# Side-chain preferences of a minibinder against adenosylcobinamide kinase

The site on adenosylcobinamide kinase from Eubacteriales poses a mixed chemical problem. Glycine-rich loops and charged side chains lie beside helices bearing leucine and phenylalanine, so a binder must cover nonpolar surface while compensating polar groups for the water they lose.

Target sequence: MTSGKVILVTGGARSGKSEVAEQLAAAFSGRVIYLATAGVHDDEMVHRVEKHQSRRPAHWATVEETHRLAQALMAVPRGCCVLVDCLTLWITNLLLDDSLPPQGAAEVDKEEYIINETLRMVETARSRELILILVSNQVGCGVVPDNRLGRLFRDVAGRVNQQVAALADRVYLVTAGIPVELKSIAAKIGREEI

Starting minibinder, 93 residues: SDDPDEEKAVYFVTARDRDSDDPYVFLVMITAKGGKAHAVGTFLFSPEPEKDVIEYDFKVASLDNTAAVKKELLKMFDANGYDVYRIIQVPVN

Backbone model:
Amino acid sequence: MTSGKVILVTGGARSGKSEVAEQLAAAFSGRVIYLATAGVHDDEMVHRVEKHQSRRPAHWATVEETHRLAQALMAVPRGCCVLVDCLTLWITNLLLDDSLPPQGAAEVDKEEYIINETLRMVETARSRELILILVSNQVGCGVVPDNRLGRLFRDVAGRVNQQVAALADRVYLVTAGIPVELKSIAAKIGREEI
Amino acid sequence: SDDPDEEKAVYFVTARDRDSDDPYVFLVMITAKGGKAHAVGTFLFSPEPEKDVIEYDFKVASLDNTAAVKKELLKMFDANGYDVYRIIQVPVN
Repeated sequence: MTSGKVILVTGGARSGKSEVAEQLAAAFSGRVIYLATAGVHDDEMVHRVEKHQSRRPAHWATVEETHRLAQALMAVPRGCCVLVDCLTLWITNLLLDDSLPPQGAAEVDKEEYIINETLRMVETARSRELILILVSNQVGCGVVPDNRLGRLFRDVAGRVNQQVAALADRVYLVTAGIPVELKSIAAKIGREEI
Repeated sequence: SDDPDEEKAVYFVTARDRDSDDPYVFLVMITAKGGKAHAVGTFLFSPEPEKDVIEYDFKVASLDNTAAVKKELLKMFDANGYDVYRIIQVPVN
């Protein structure tokens, strides 16, 4: 096991997961970098993005990266804390990019590409000794989308969340603003009789 | 559908809830006929389907005018307390 720490913060709509993730990052005594995965493609949205940015501590540096999370993590100082806001928007960016997988890539389809990029992101955080805090929406609670791409998004987001949760040191589920760390209370399947 | 005059369009909308600051992704399905459109936005991760559906009626000559549709979707999401990042048309299926 290498150094660094990976923390997943997940929850449903209006759970307060973003605030919990910010509190975790604020508790870190070193440098914090906020990594924004949302893209702004229309000029009229610029004002709303700036409003969101002003809610964070002013001394946190902001890095904008919509696609290449592993590459962005390679460029930050070793041992810092990186708050990624968020995996949900990141998956959306990749899923809606018709140029992926890139020509010549080893991956056979876009889903495989996203899963491999998720692994590379975690591996990079470990090798750079980062405290990586990942915000993601909980998937699978609600209406099944009546659209093929919508269903694909939920499937991919579910797989990414499972992959990250398996690799993470801590997983916080946030409900009504209350974080519960799941790995500390997780059942040990296969060790005891049912 | 059965109606040859009914138009359909589907959009992904990425947004942030203005109050909670939580990120959201919506699937927005639009049907239009006779210059009138009805849009239904559903969270892709909604915990409760009935609570997390937003609806919006608007006028547009055709859903092919994506600029006009996106302008109306911005109004829809603003009225429901969301700050929109992107509005992307996707295949209907």

All structures and binding effects described here are computed, and none is measured. Each candidate carries one mutation and is compared with the working design, the best variant up to that point.

## D22S

For binding to the target, D22S is predicted to be neutral. In binder strand 2, D22 forms a salt bridge with target K17 and hydrogen bonds with target S15, G16 and S18. Serine keeps only a hydrogen bond to S18, and the contacts do not explain why this costs so little. The working design retains D22.

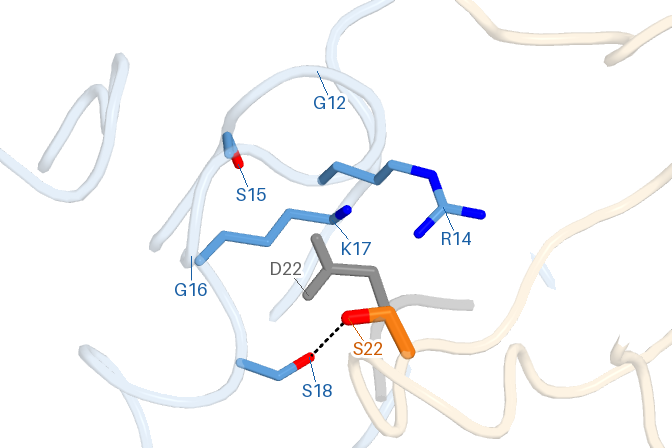
D22S beside target G12, R14, S15, G16, K17 and S18, with the old side chain gray, the new one orange and target residues blue. Here and below, any dashes link polar atoms that lie close in one sampled model; a bond that most other predictions lack is treated as absent in the text.

## V84Y

Relative to the working design, V84Y seems to leave modelled complex formation unaffected. The valine in binder strand 5 has no consistent target partner, whereas the longer tyrosine reaches target H47. That added contact brings no evident advantage, and V84 stays.

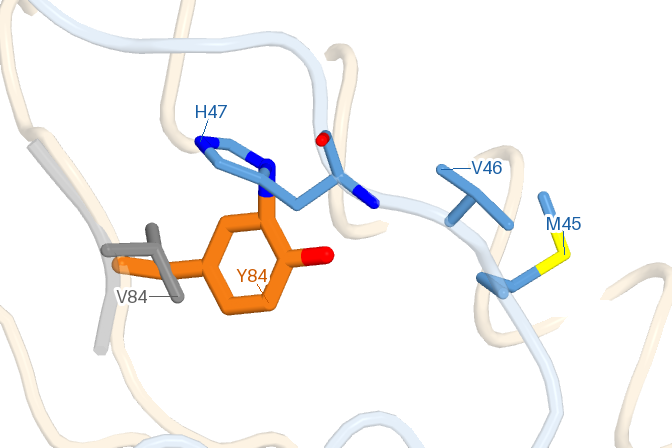
V84Y with target M45, V46 and H47.

## F45D

If the binder undergoes F45D, its complex with the target is expected to form more readily. The loop phenylalanine lies against target T88, N137, V139 and F153, while aspartate touches only N137. Binder L44 also gains contact with target G150. A carboxylate may suit this partly polar patch better than an aromatic ring does, even though it covers less surface. F45D is carried forward.

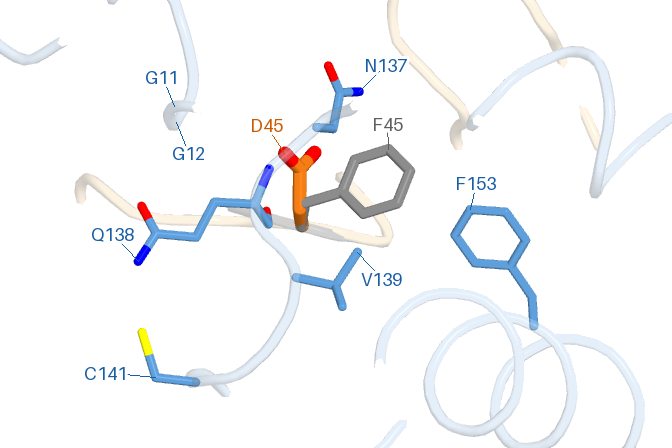
F45D with target G11, G12, N137, Q138, V139, C141 and F153.

## V90M

Predicted binding under V90M is severely impaired. This binder loop valine rests against target L149, and methionine keeps that contact while extending to target L96. Elsewhere, binder L44 loses its backbone hydrogen bond to target R154. The longer, more flexible chain may shift how the binder sits, although the contacts hardly account for so large a penalty. V90 is retained.

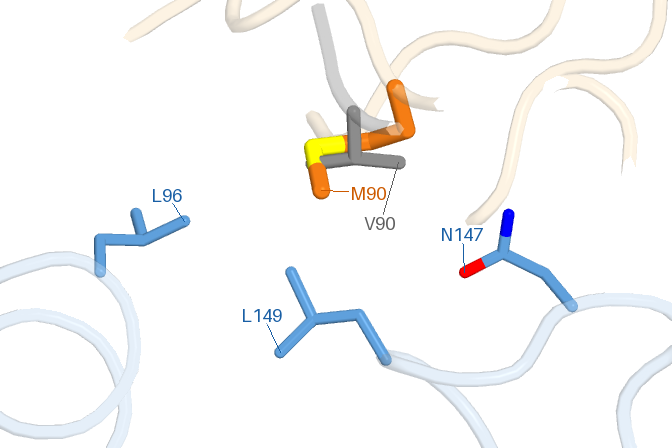
V90M with target L96, N147 and L149.

## N93E

Summed up in a word, the prediction for N93E is neutral. The binder's C-terminal asparagine only grazes target N147 and R148. Glutamate forms a hydrogen bond with R148, but it joins the two backbones and does not use the new charge. The bond from binder L44 to target R154 is lost, and the mutation is not adopted.

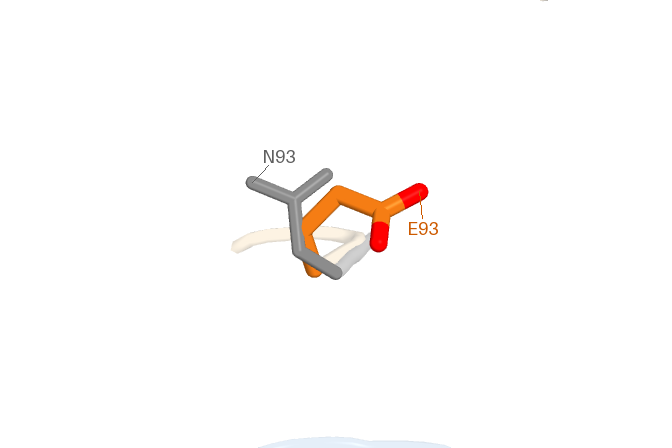
N93E, with no target residue near enough to be drawn.

## R16T

R16T registers as a predicted regression from the working design. From binder strand 1, arginine lies against target H52 and forms a salt bridge with target D85. Threonine makes no lasting target contact, and binder D21 loses a backbone hydrogen bond to target S18. The loss of reach and charge probably outweighs a new salt bridge between binder R86 and target D42. R16 stays.

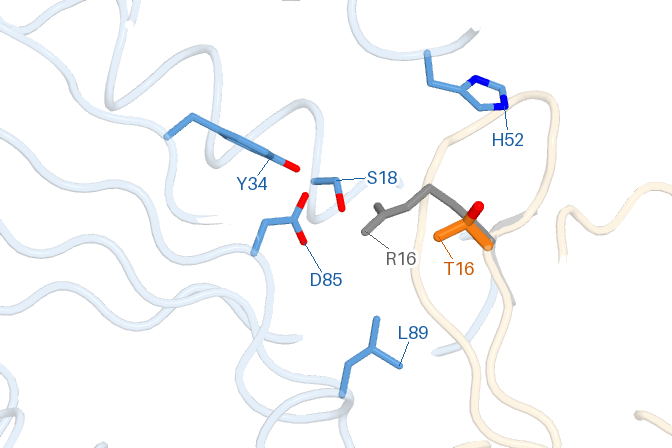
R16T with target S18, Y34, H52, D85 and L89.

## L74M

For target binding, L74M is computed to be neutral. The leucine in binder helix 1 just brushes target E44, and methionine finds no regular partner. Exchanging similar nonpolar side chains at so peripheral a position plausibly changes little. The working design keeps L74.

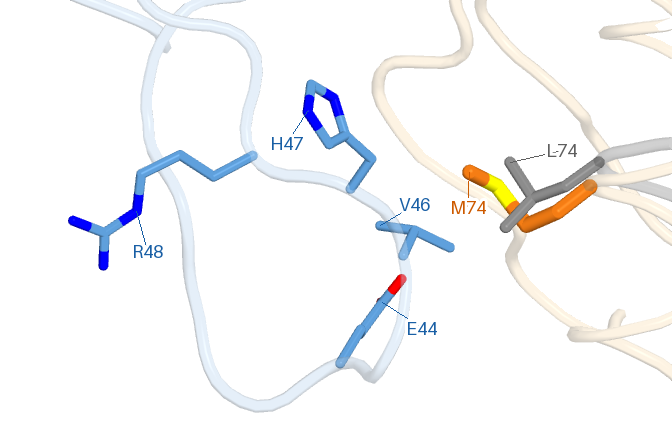
L74M with target E44, V46, H47 and R48.

## L44I

Compared with the working design, L44I appears to leave predicted complex formation unchanged. The binder loop leucine contacts target P145, G150 and F153, and its backbone bonds to target R154. Isoleucine, which branches closer to the backbone, keeps only F153. Gains elsewhere, including a hydrogen bond from binder D45 to the backbone of target G140, may compensate. L44 remains.

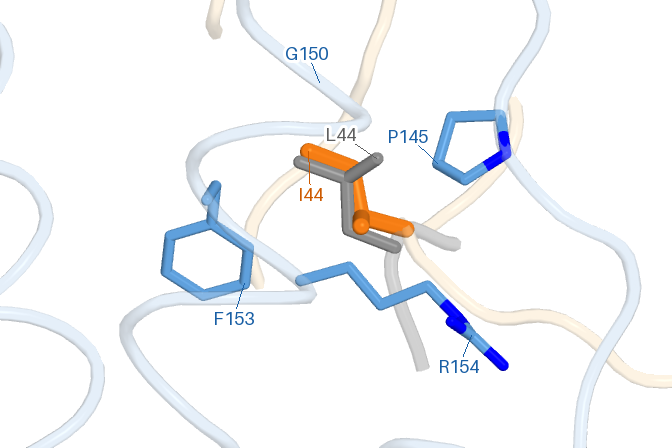
L44I with target P145, G150, F153 and R154.

## P23N

With P23N, the complex is predicted to form more readily. Proline in binder strand 2 sits against target C86 and L89 and makes a backbone hydrogen bond to target N137. Asparagine preserves these interactions and adds a hydrogen bond to target D85.

Its amide offers that carboxylate a donor that proline lacks, a likely source of the benefit. A new salt bridge between binder D78 and target R48 may also contribute. P23N joins F45D in the working design.

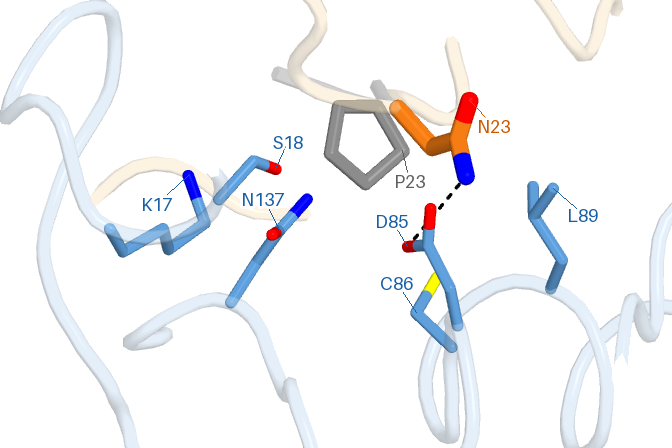
P23N with target K17, S18, D85, C86, L89 and N137.

## P47M

Modelled binding under P47M is preserved. The binder loop proline rests on target G12, whereas methionine only skims target V139, C141 and G142. Nearby, binder F43 and P49 gain contacts as binder D45 loses some, which suggests an even trade. P47 is kept.

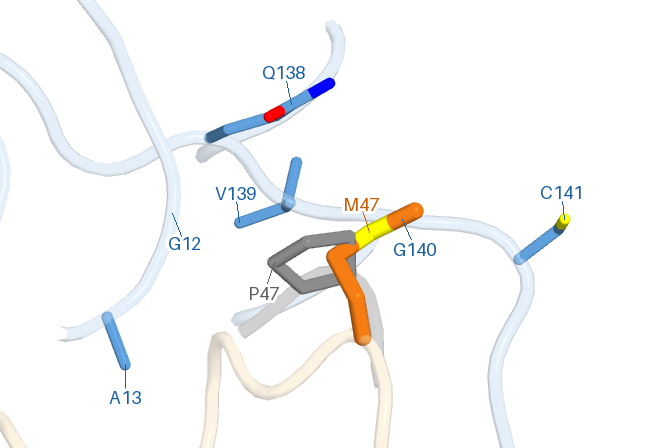
P47M with target G12, A13, Q138, V139, G140 and C141.

## I88W

In a word, I88W is predicted to be better. Isoleucine in binder strand 5 touches target L96, while tryptophan spans both T92 and L96, about a turn apart on a target helix. The broad indole ring probably covers this surface more fully. The gain comes despite lost polar contacts, including the salt bridge between binder D78 and target R48. I88W is carried forward.

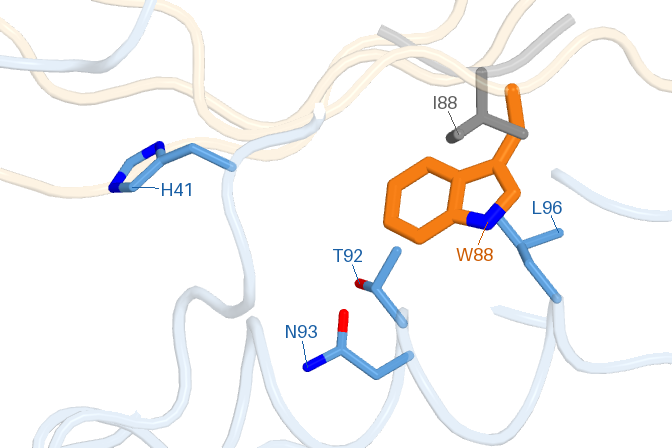
I88W with target H41, T92, N93 and L96.

## S20D

S20D registers no change in predicted binding from the working design. Serine in this binder loop makes only glancing contact with target R14. Aspartate settles against that arginine but forms no salt bridge, so the opposite charges may gain little from their proximity. S20 stays.

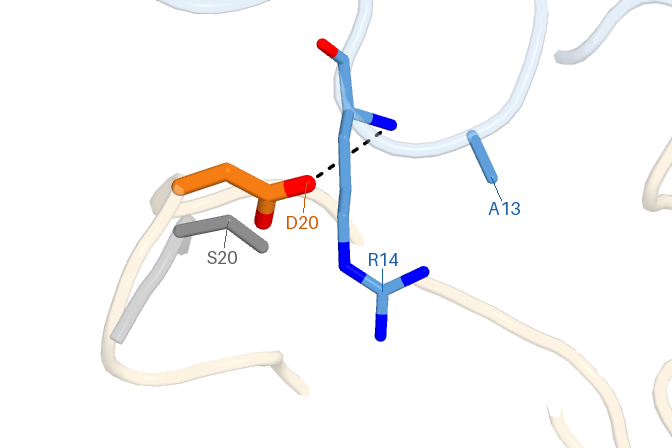
S20D with target A13 and R14.

## D45E

For binding to the target, D45E is expected to be neutral. In the working design, the loop aspartate now touches target T88 and hydrogen-bonds to target N137. Glutamate keeps the N137 bond, reaches target V139 and F153, and adds a backbone hydrogen bond with target G140. The similar performance of the two acids suggests that the carboxylate matters more here than chain length. D45 is retained.

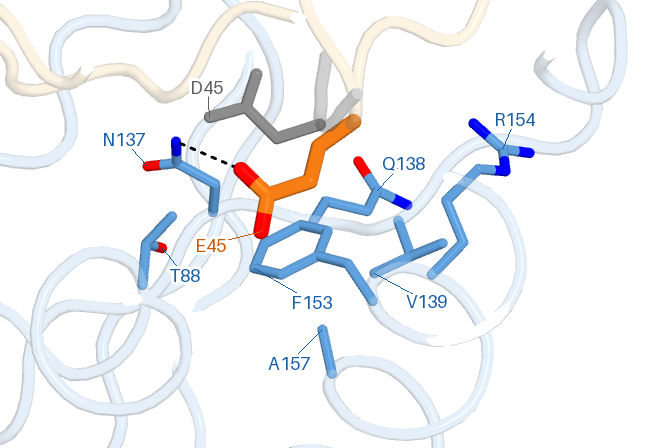
D45E with target T88, N137, Q138, V139, F153, R154 and A157.

## Y24E

Relative to the working design, Y24E seems not to alter computed complex formation. Tyrosine in binder strand 2 contacts target A13. Glutamate does too, and adds hydrogen bonds to target N137 and the backbone of target R14. The cost of stripping water from a charged group may cancel their value. Y24 remains.

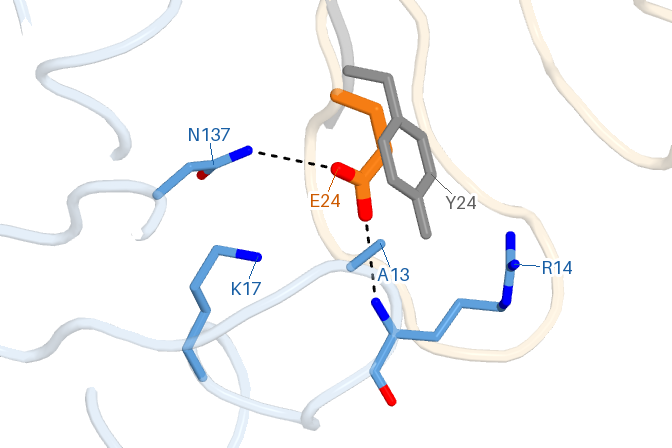
Y24E with target A13, R14, K17 and N137.

## F43M

If the binder takes on F43M, the complex is predicted to form more readily. At this stage, the phenylalanine in binder strand 3 engages the target only through a backbone hydrogen bond to R154. Methionine gives this up and lies against target A13, while binder Y24, V25 and L27 gain contacts with target N137, T88 and P145, respectively.

Phenylalanine also reaches A13 in some earlier candidates, so that contact alone is an unlikely explanation. The flexible methionine may instead let binder strand 2 settle more closely. F43M is adopted.

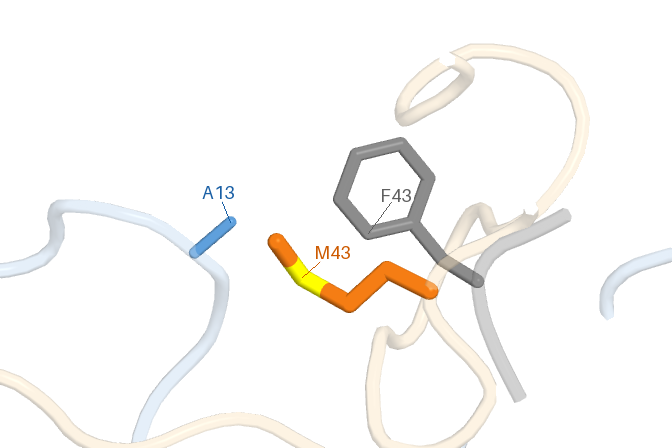
F43M with target A13.

## P23N, F43M, F45D and I88W together

The best design overall combines these four mutations. It is predicted to bind far better than the starting minibinder, and its interface is modelled with confidence.

Final sequence: SDDPDEEKAVYFVTARDRDSDDNYVFLVMITAKGGKAHAVGTMLDSPEPEKDVIEYDFKVASLDNTAAVKKELLKMFDANGYDVYRIWQVPVN

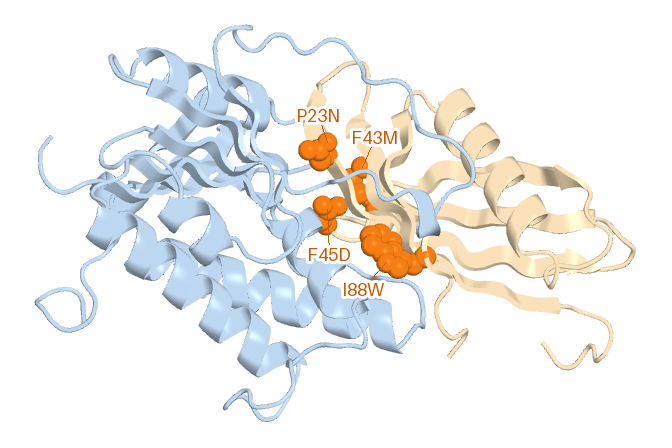
The whole final complex, with the target pale blue, the binder pale orange and side chains that differ from the start as orange spheres.

## What the predictions favor

Against the target's helices, the predictions favor nonpolar side chains of suitable shape: a broad aromatic at binder position 88, over target T92 and L96, and a compact valine at 90, beside target L149. Binder F12, T14, V25 and L44 complete this face, although only L44 is varied here. At binder position 43, near target A13, methionine is preferred to phenylalanine.

In the polar region, they favor a hydrogen-bond donor at binder position 23 for target D85 and an acid of either length at 45 near target N137. Arginine is preferred to threonine at binder position 16, where it still reaches target H52 in the final model, though without its earlier salt bridge. Binder D21 and D22 pair with target R55 and K17, and the binder's C-terminal backbone bonds to target N147 and R148.

The predictions argue most strongly against methionine at binder position 90, and also against threonine at 16 or a return to phenylalanine at 45. The mutations tried at binder positions 20, 22, 24, 44, 47, 74, 84 and 93 make little difference, even where they add contacts, so an extra contact alone is weak grounds for expecting tighter binding.